# Mutating a nanobody against a DUF2917 family protein

The target was a DUF2917 family protein from Betaproteobacteria.

Target sequence: MSTCREMTLRDGEILSLSHARGREITVLAGRLWITEEASNDDVWLEAGQHANLSGDGLAVIESVGASCVEIH

Starting nanobody, numbered sequentially along the chain: QVQLVESGGGLVQPGGSLRLSCAASGFTINDAQMYWVRQAPGKGPEWLSHMYSRSDYTKYTDSVKGRFTISRDNAKNTLYLQMNSLKPDDTAVYYCVAKLRSRPGVAYWGQGTQVTVSS

Here is the predicted structure of the unmutated complex.
Amino acid sequence: MSTCREMTLRDGEILSLSHARGREITVLAGRLWITEEASNDDVWLEAGQHANLSGDGLAVIESVGASCVEIH
Amino acid sequence: QVQLVESGGGLVQPGGSLRLSCAASGFTINDAQMYWVRQAPGKGPEWLSHMYSRSDYTKYTDSVKGRFTISRDNAKNTLYLQMNSLKPDDTAVYYCVAKLRSRPGVAYWGQGTQVTVSS
């Protein structure tokens, strides 16, 4: 991840977003495990994938391995 | 391998309390998404509470907010549900559910423990 200009997350690192609706997460490298307060479904994102957060509450993002991510 | 064993269920009067336990083996509960789910006769499963992986964040469905508390003891690898102010409508089989970092898309279920709230 030494070339990541956006946001680098270490393995197991947690990032939380309040009032997440409308935010988009793009994985440039690595893998994310995302759980939203509004949903019981977990979402897995691989490199090159993105997801739009739809819940109005907390979204918890866990890095599985090191990752490089953009959050819009 | 992965095992979840619930205990602590029983018969209790309305207004009473129970604490459910879920002993986990084969994985570290702090690294998993942990849930309590109940199923009453003739109804679909109701996902009650979520203890988030690697954090202290928790979530509750509206029907149990303020009455039920999820907690985790990492040293004992055990998940708990403290249930207060129990009502007849809380009568159900209660399940512990885990989703693991190592098994995307897989949910592990315990055998369940019966809770009956009746006069």
């Amino acid at each position: 991840m030494s070339t990541c200009r956006e946001m680098t997350l270490r393995d197991g690192e947690i990032l939380s977003l309040s009032h997440a609706r409308g935010r988009e997460i793009t994985v440039l490298a690595g893998r994310l495990w995302i759980t939203e307060e509004a949903s019981n479904d977990d979402v897995w994102l691989e490199a090159g994938q993105h997801a739009n957060l739809s819940g109005d509450g907390l979204a918890v993002i866990e890095s599985v391995g090191a990752s490089c991510v953009e959050i819009h | 391998q992965v095992q979840l064993v619930e205990s602590g269920g029983g018969l209790v009067q309305p207004g009473g309390s129970l604490r459910l336990s879920c002993a986990a083996s084969g994985f570290t509960i702090n690294d998993a998404q942990m849930y309590w789910v109940r199923q009453a006769p003739g109804k679909g499963p109701e996902w009650l509470s979520h203890m988030y992986s690697r954090s202290d964040y928790t979530k509750y469905t509206d029907s149990v907010k303020g009455r039920f508390t999820i907690s985790r003891d990492n040293a004992k690898n055990t998940l708990y549900l403290q249930m207060n102010s129990l009502k007849p409508d809380d009568t159900a089989v209660y399940y512990c559910v885990a989703k693991l970092r190592s098994r995307p898309g897989v949910a592990y279920w315990g055998q369940g423990t019966q809770v009956t709230v009746s006069s």

All structures and binding changes described here came from computational prediction, with no laboratory measurement.

## CDR2 and the neighbouring CDR1

Round 1 tried Lys59→Ser in the nanobody's CDR2, and predicted affinity increased. The lysine had hydrogen-bonded to the target's Asn40 and to the backbone of Glu37 and Ser39, whereas serine kept only the packing against Glu37. Lost bonds hardly explain a gain, though a long, flexible lysine may have been costly to hold against this loop. The Ser59 design became the incumbent, the base for further mutations.

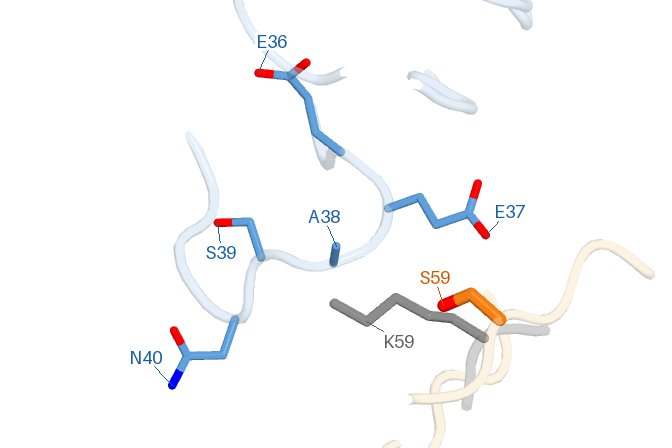
Lys59→Ser beside target residues Glu36 to Asn40, with the old side chain gray, the new one orange and the target's residues blue. Dashes in these pictures mark polar contacts in a single prediction; some don't hold up in repeat predictions, and the text doesn't count them.

Round 2, Arg54→Tyr in CDR2, had a strongly negative predicted effect. The arginine had hydrogen-bonded to the backbone of target Gly12 and rested against Gly12, Ile14 and Glu62. With tyrosine there was no reliable model of the complex. A neutral ring was probably a poor substitute for a cation beside an acidic residue, and the incumbent stayed.

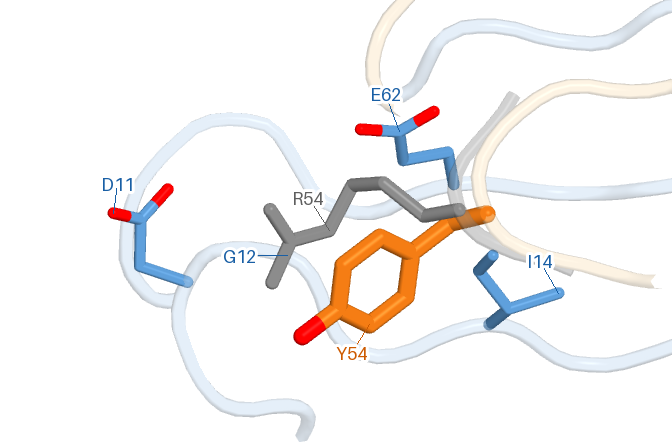
Arg54→Tyr with the target's Asp11, Gly12, Ile14 and Glu62.

With Ser53→Thr in round 3, predicted affinity was lower. Threonine preserved the serine's hydrogen bond to target Glu62 and added contact with Trp33, so the contacts did not account for the decline. Ser53 was retained.

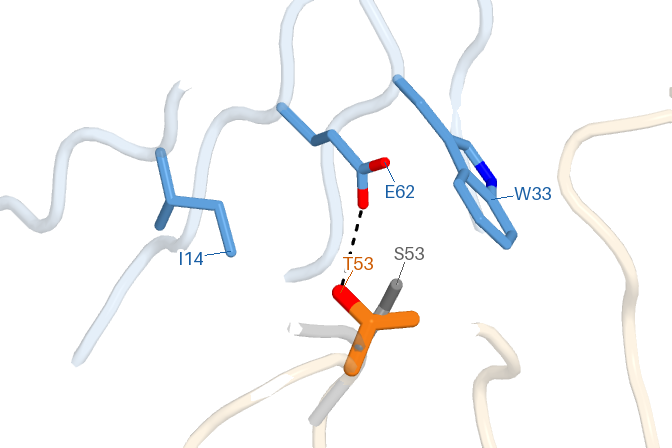
Ser53→Thr with the target's Ile14, Trp33 and Glu62.

Round 4 moved to CDR1 with Asp31→Tyr, which was predicted to impair binding and was dropped. Both side chains only grazed target Trp33, so the ring gained little. Meanwhile, the nanobody's Arg54 lost its hydrogen bond to the Gly12 backbone, suggesting an indirect cost.

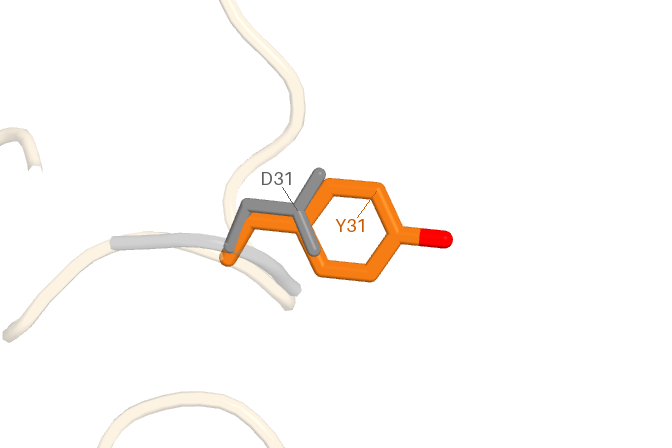
Asp31→Tyr, with no target residue near enough to be drawn.

In round 5, Ser53→Glu weakened the modelled interaction. Glutamate made no lasting target contact, plausibly because it placed an acid where serine had bonded to the acidic Glu62. The surrounding nanobody residues shifted: Tyr52 traded its bond to the Glu37 backbone for one to Glu62, His50 left Thr35, and Arg54 stopped packing against Gly12. New contacts from the nanobody's Ser55 to Val60 and Tyr57 to Glu37 evidently did not compensate, and the incumbent stood.

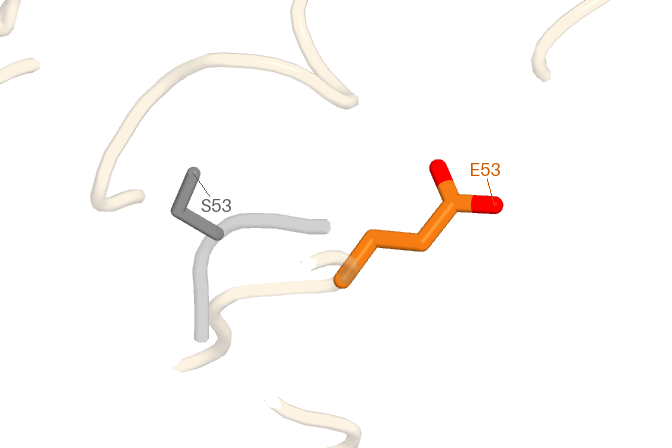
Ser53→Glu, with the old binder laid onto the new pose and no target residue near enough to be drawn.

Round 6 combined Tyr57→Trp + Ser59→Arg, both in CDR2, and predicted affinity decreased sharply. Tyr57 had lain against the target's Ser16, Leu58 and Val60. Tryptophan reached Ile14 but gave up Leu58 and the tyrosine's hydrogen bond to Ser16. Arg59 bonded to the target's Glu37 backbone, while the nanobody's Tyr52 lost its own bond there. Either larger side chain might have strained the fit, and neither was kept.

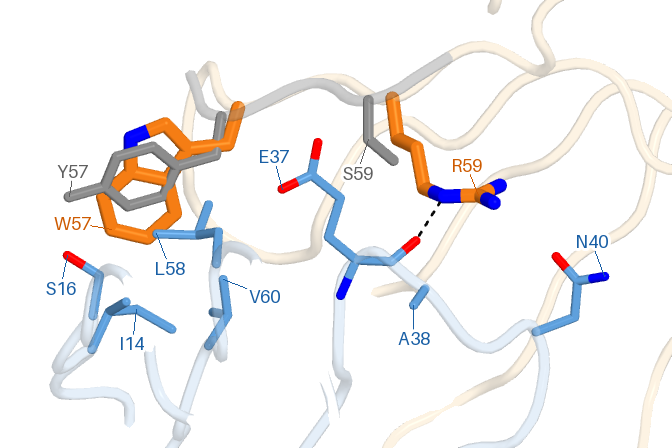
Tyr57→Trp + Ser59→Arg with target residues including Ile14, Ser16, Glu37, Leu58 and Val60.

Ser53→Gly, in round 7, also had a negative predicted effect and was discarded. Without the hydroxyl, position 53 lost its hold on target Glu62. Much of the round 5 rearrangement recurred, including the switch of the nanobody's Tyr52 to Glu62, and Tyr57 also lost its bond to target Ser16. Serine seemed to help position CDR2, although threonine had shown that a hydroxyl alone was not enough.

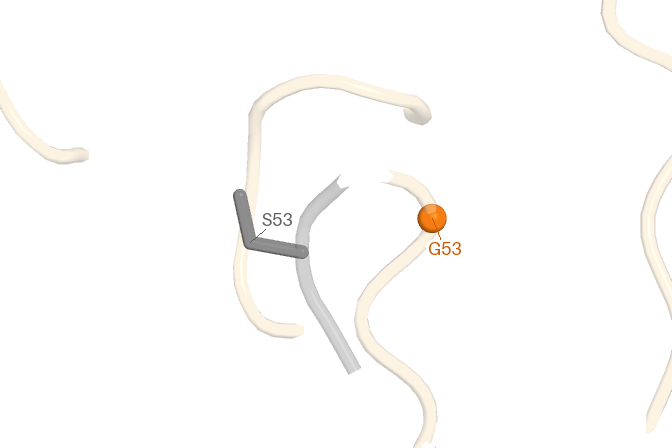
Ser53→Gly, with the old binder laid onto the new pose and no target residue near enough to be drawn.

## Around the target's Asp11 and Glu62

Round 8 paired Ser59→Ala + Arg101→Gly, and the modelled interaction got much weaker. In CDR3, Arg101 had formed salt bridges with the target's Asp11 and Glu62 while lying against Trp33 and Val64. Ser59 had only leaned on Glu37. The double mutant could not be placed with confidence and was rejected. Removing the arginine looked the likelier cause, but this round could not separate the two mutations.

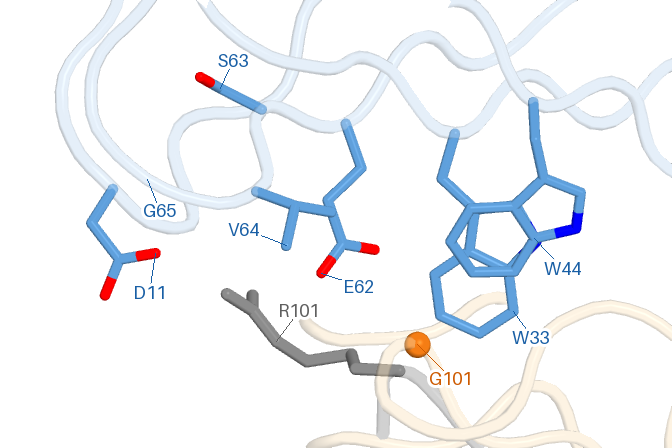
Arg101→Gly with target residues including Asp11, Trp33, Glu62 and Val64.

Predicted affinity decreased with Arg54→Lys in round 9. Lysine still touched the target's Ile14 and Glu62 and formed a salt bridge with the latter, but the hydrogen bond and packing at Gly12 were gone. Set beside the larger loss with tyrosine, this suggested that positive charge did part of the job and arginine's broad guanidinium group did the rest. Arg54 stayed.

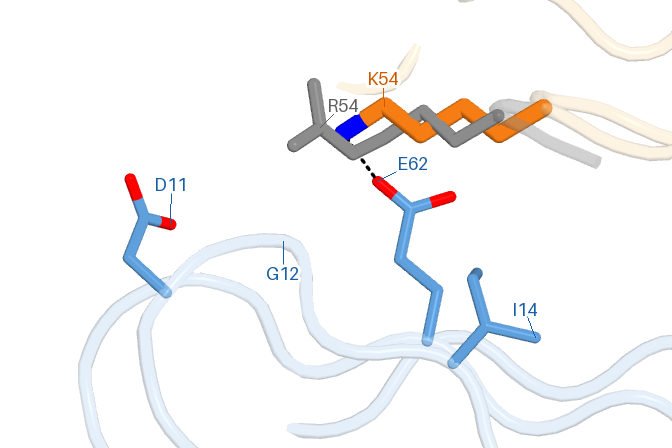
Arg54→Lys with the target's Asp11, Gly12, Ile14 and Glu62.

Round 10 tested Arg101→Tyr alone, which was predicted to impair binding severely. No dependable binding mode emerged, and the incumbent was unchanged. A ring could in principle pack against target Trp33, but it could not replace the salt bridges to Asp11 and Glu62. This single mutation showed that replacing Arg101 could be enough to disrupt the modelled complex.

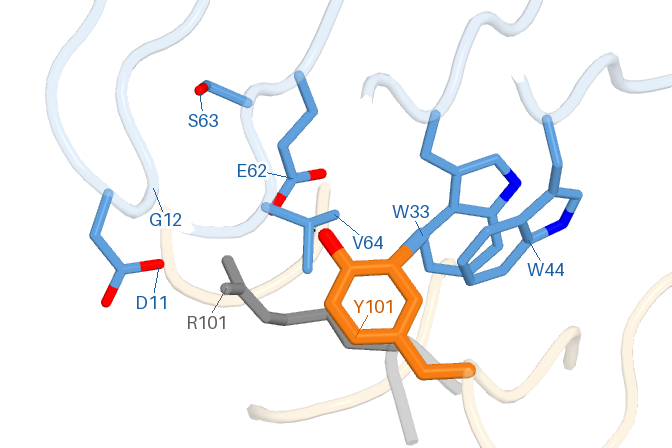
Arg101→Tyr with target residues including Asp11, Trp33, Glu62 and Val64.

For Arg54→Thr + Leu100→Phe in round 11, predicted affinity was far lower, and the pair was set aside. Leu100, in CDR3, had only brushed the target's Trp33 and Trp44, and the mutant's placement was too uncertain to assign contacts. A short, neutral threonine would be expected to lose the arginine's grip on Gly12 and Glu62, in line with the other position 54 variants. The effect of Phe100 itself remained unknown.

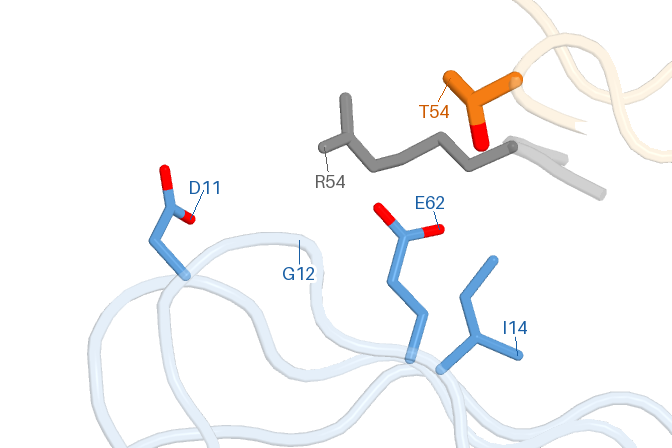
Arg54→Thr with the target's Asp11, Gly12, Ile14 and Glu62.

## The surface around target Val60, and the CDR3 contacts

Round 12 introduced Tyr52→Phe + Tyr57→Phe in CDR2, and the modelled interaction got stronger. Phe52 gave up the hydrogen bond to the target's Glu37 backbone but added Thr35 and Glu36 to its packing against Val60. Phe57 lost the bond to Ser16 yet still covered Ser16, Leu58 and Val60. The nanobody's Ser59 also gained a hydrogen bond to the backbone of target Ala38.

Buried hydroxyls must give up water, so plain rings may have settled more easily on this partly hydrophobic surface. Neither mutation could be credited alone. Both joined Ser59 in the new incumbent.

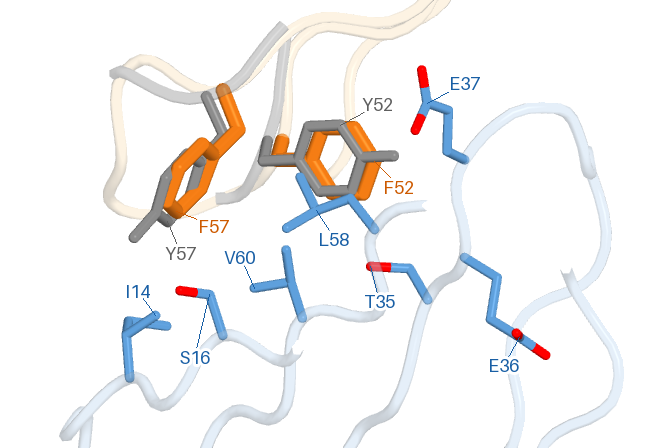
Tyr52→Phe + Tyr57→Phe with target residues including Ser16, Thr35, Glu36, Leu58 and Val60.

The predicted effect of round 13, Phe52→Arg + Gly105→Asn, was strongly negative. Arg52 kept contact with target Val60 but lost Thr35 and Glu36. Position 105, in CDR3, scarcely reached target Trp44 either before or after. Losing the ring's packing was the more visible explanation, though replacing glycine could also have constrained CDR3. Neither mutation was carried forward.

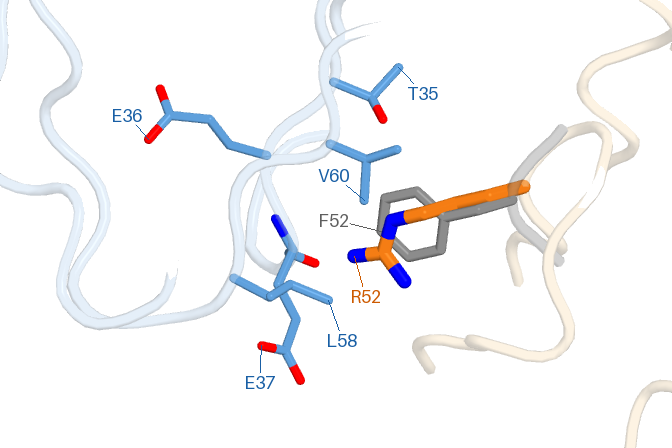
Phe52→Arg with target residues including Thr35, Glu36 and Val60.

Round 14 made two CDR3 mutations, Lys99→Asn + Arg101→Met, and predicted affinity fell steeply. Lys99 had formed a salt bridge with target Asp42 and a hydrogen bond to the Asn40 backbone, while Arg101 had paired with Asp11 and Glu62. With both charges gone, no convincing complex was modelled, and the incumbent held. Since replacing Arg101 alone had already been so damaging, the importance of Lys99 stayed unresolved.

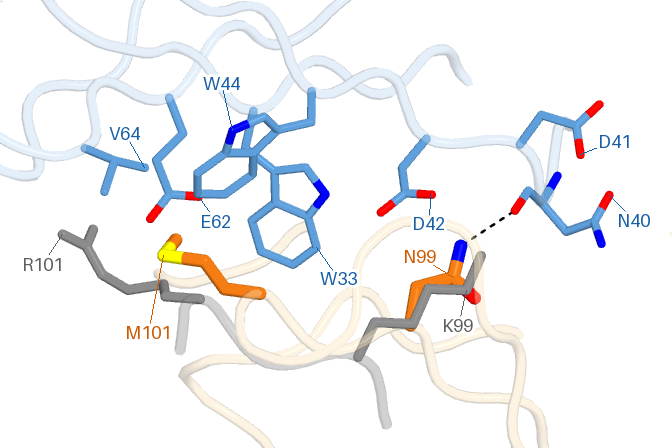
Lys99→Asn + Arg101→Met with target residues including Trp33, Asn40, Asp42 and Glu62.

In round 15, Phe52→Tyr + Ser59→Lys restored two starting residues and made the modelled interaction much weaker. Tyr52 touched the target's Thr35 and Val60 but not Glu36. Lys59 recovered its original hydrogen bonds to Glu37, Ser39 and Asn40 in place of serine's bond to Ala38. As in round 1, more hydrogen bonds did not mean higher predicted affinity, although Tyr52 may have shared the blame. The pair was rejected.

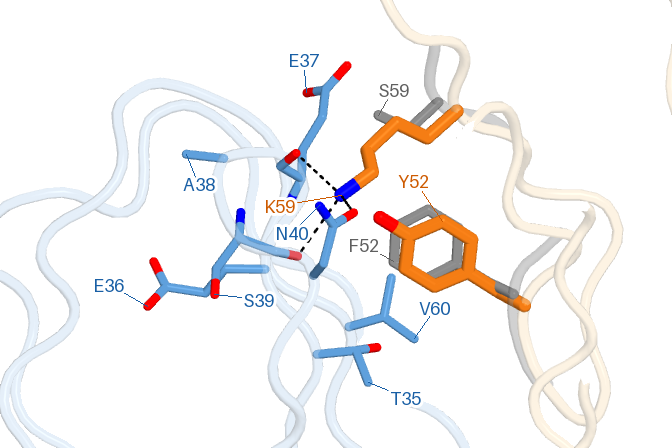
Phe52→Tyr + Ser59→Lys with target residues Thr35 to Asn40 and Val60.

Round 16, Phe57→Met, lowered predicted affinity and was not adopted. Methionine touched the same target residues, Ser16, Leu58 and Val60, so the contacts offered no explanation. A flat, rigid ring may simply have covered them better than a flexible chain.

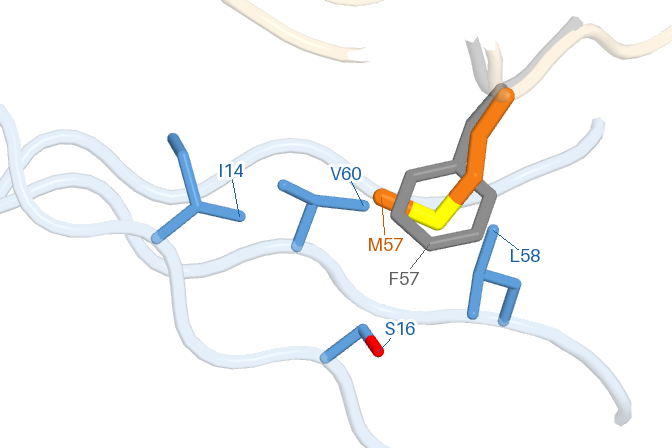
Phe57→Met with the target's Ile14, Ser16, Leu58 and Val60.

## What this target wants

The best design was the round 12 incumbent, carrying Tyr52→Phe + Tyr57→Phe + Lys59→Ser. Its interface was confidently modelled, and its predicted affinity was far higher than the starting nanobody's.

Final sequence: QVQLVESGGGLVQPGGSLRLSCAASGFTINDAQMYWVRQAPGKGPEWLSHMFSRSDFTSYTDSVKGRFTISRDNAKNTLYLQMNSLKPDDTAVYYCVAKLRSRPGVAYWGQGTQVTVSS

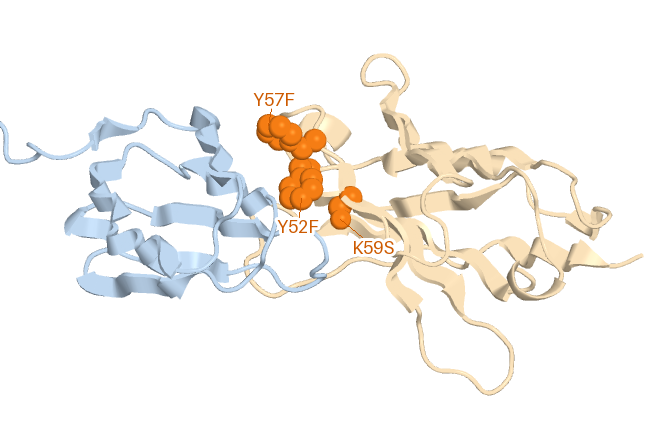
The whole final complex, with the target pale blue, the binder pale orange and the side chains that differ from the start as orange spheres.

The predictions favored arginine at nanobody positions 54 and 101. Both formed salt bridges with target Glu62 in the final model, with Arg54 also holding the Gly12 backbone and Arg101 reaching Asp11 and Trp33. They also favored serine at 53 to hydrogen-bond to Glu62, phenylalanines at 52 and 57 over the surface around target Val60, and a small serine at 59 beside Glu37 and Ala38.

The nanobody's Lys99 paired with target Asp42 but was never mutated alone. Its Gln33, Trp47, His50 and Pro104 supplied further packing and went untested.

The predictions argued against replacing either arginine, even with lysine at 54, and against threonine, glutamate or glycine at 53, methionine at 57 and tyrosine at 31. Long cations at 59, arginine at 52 and tryptophan at 57 also looked unfavorable, though apart from Lys59 that evidence came only from paired mutations.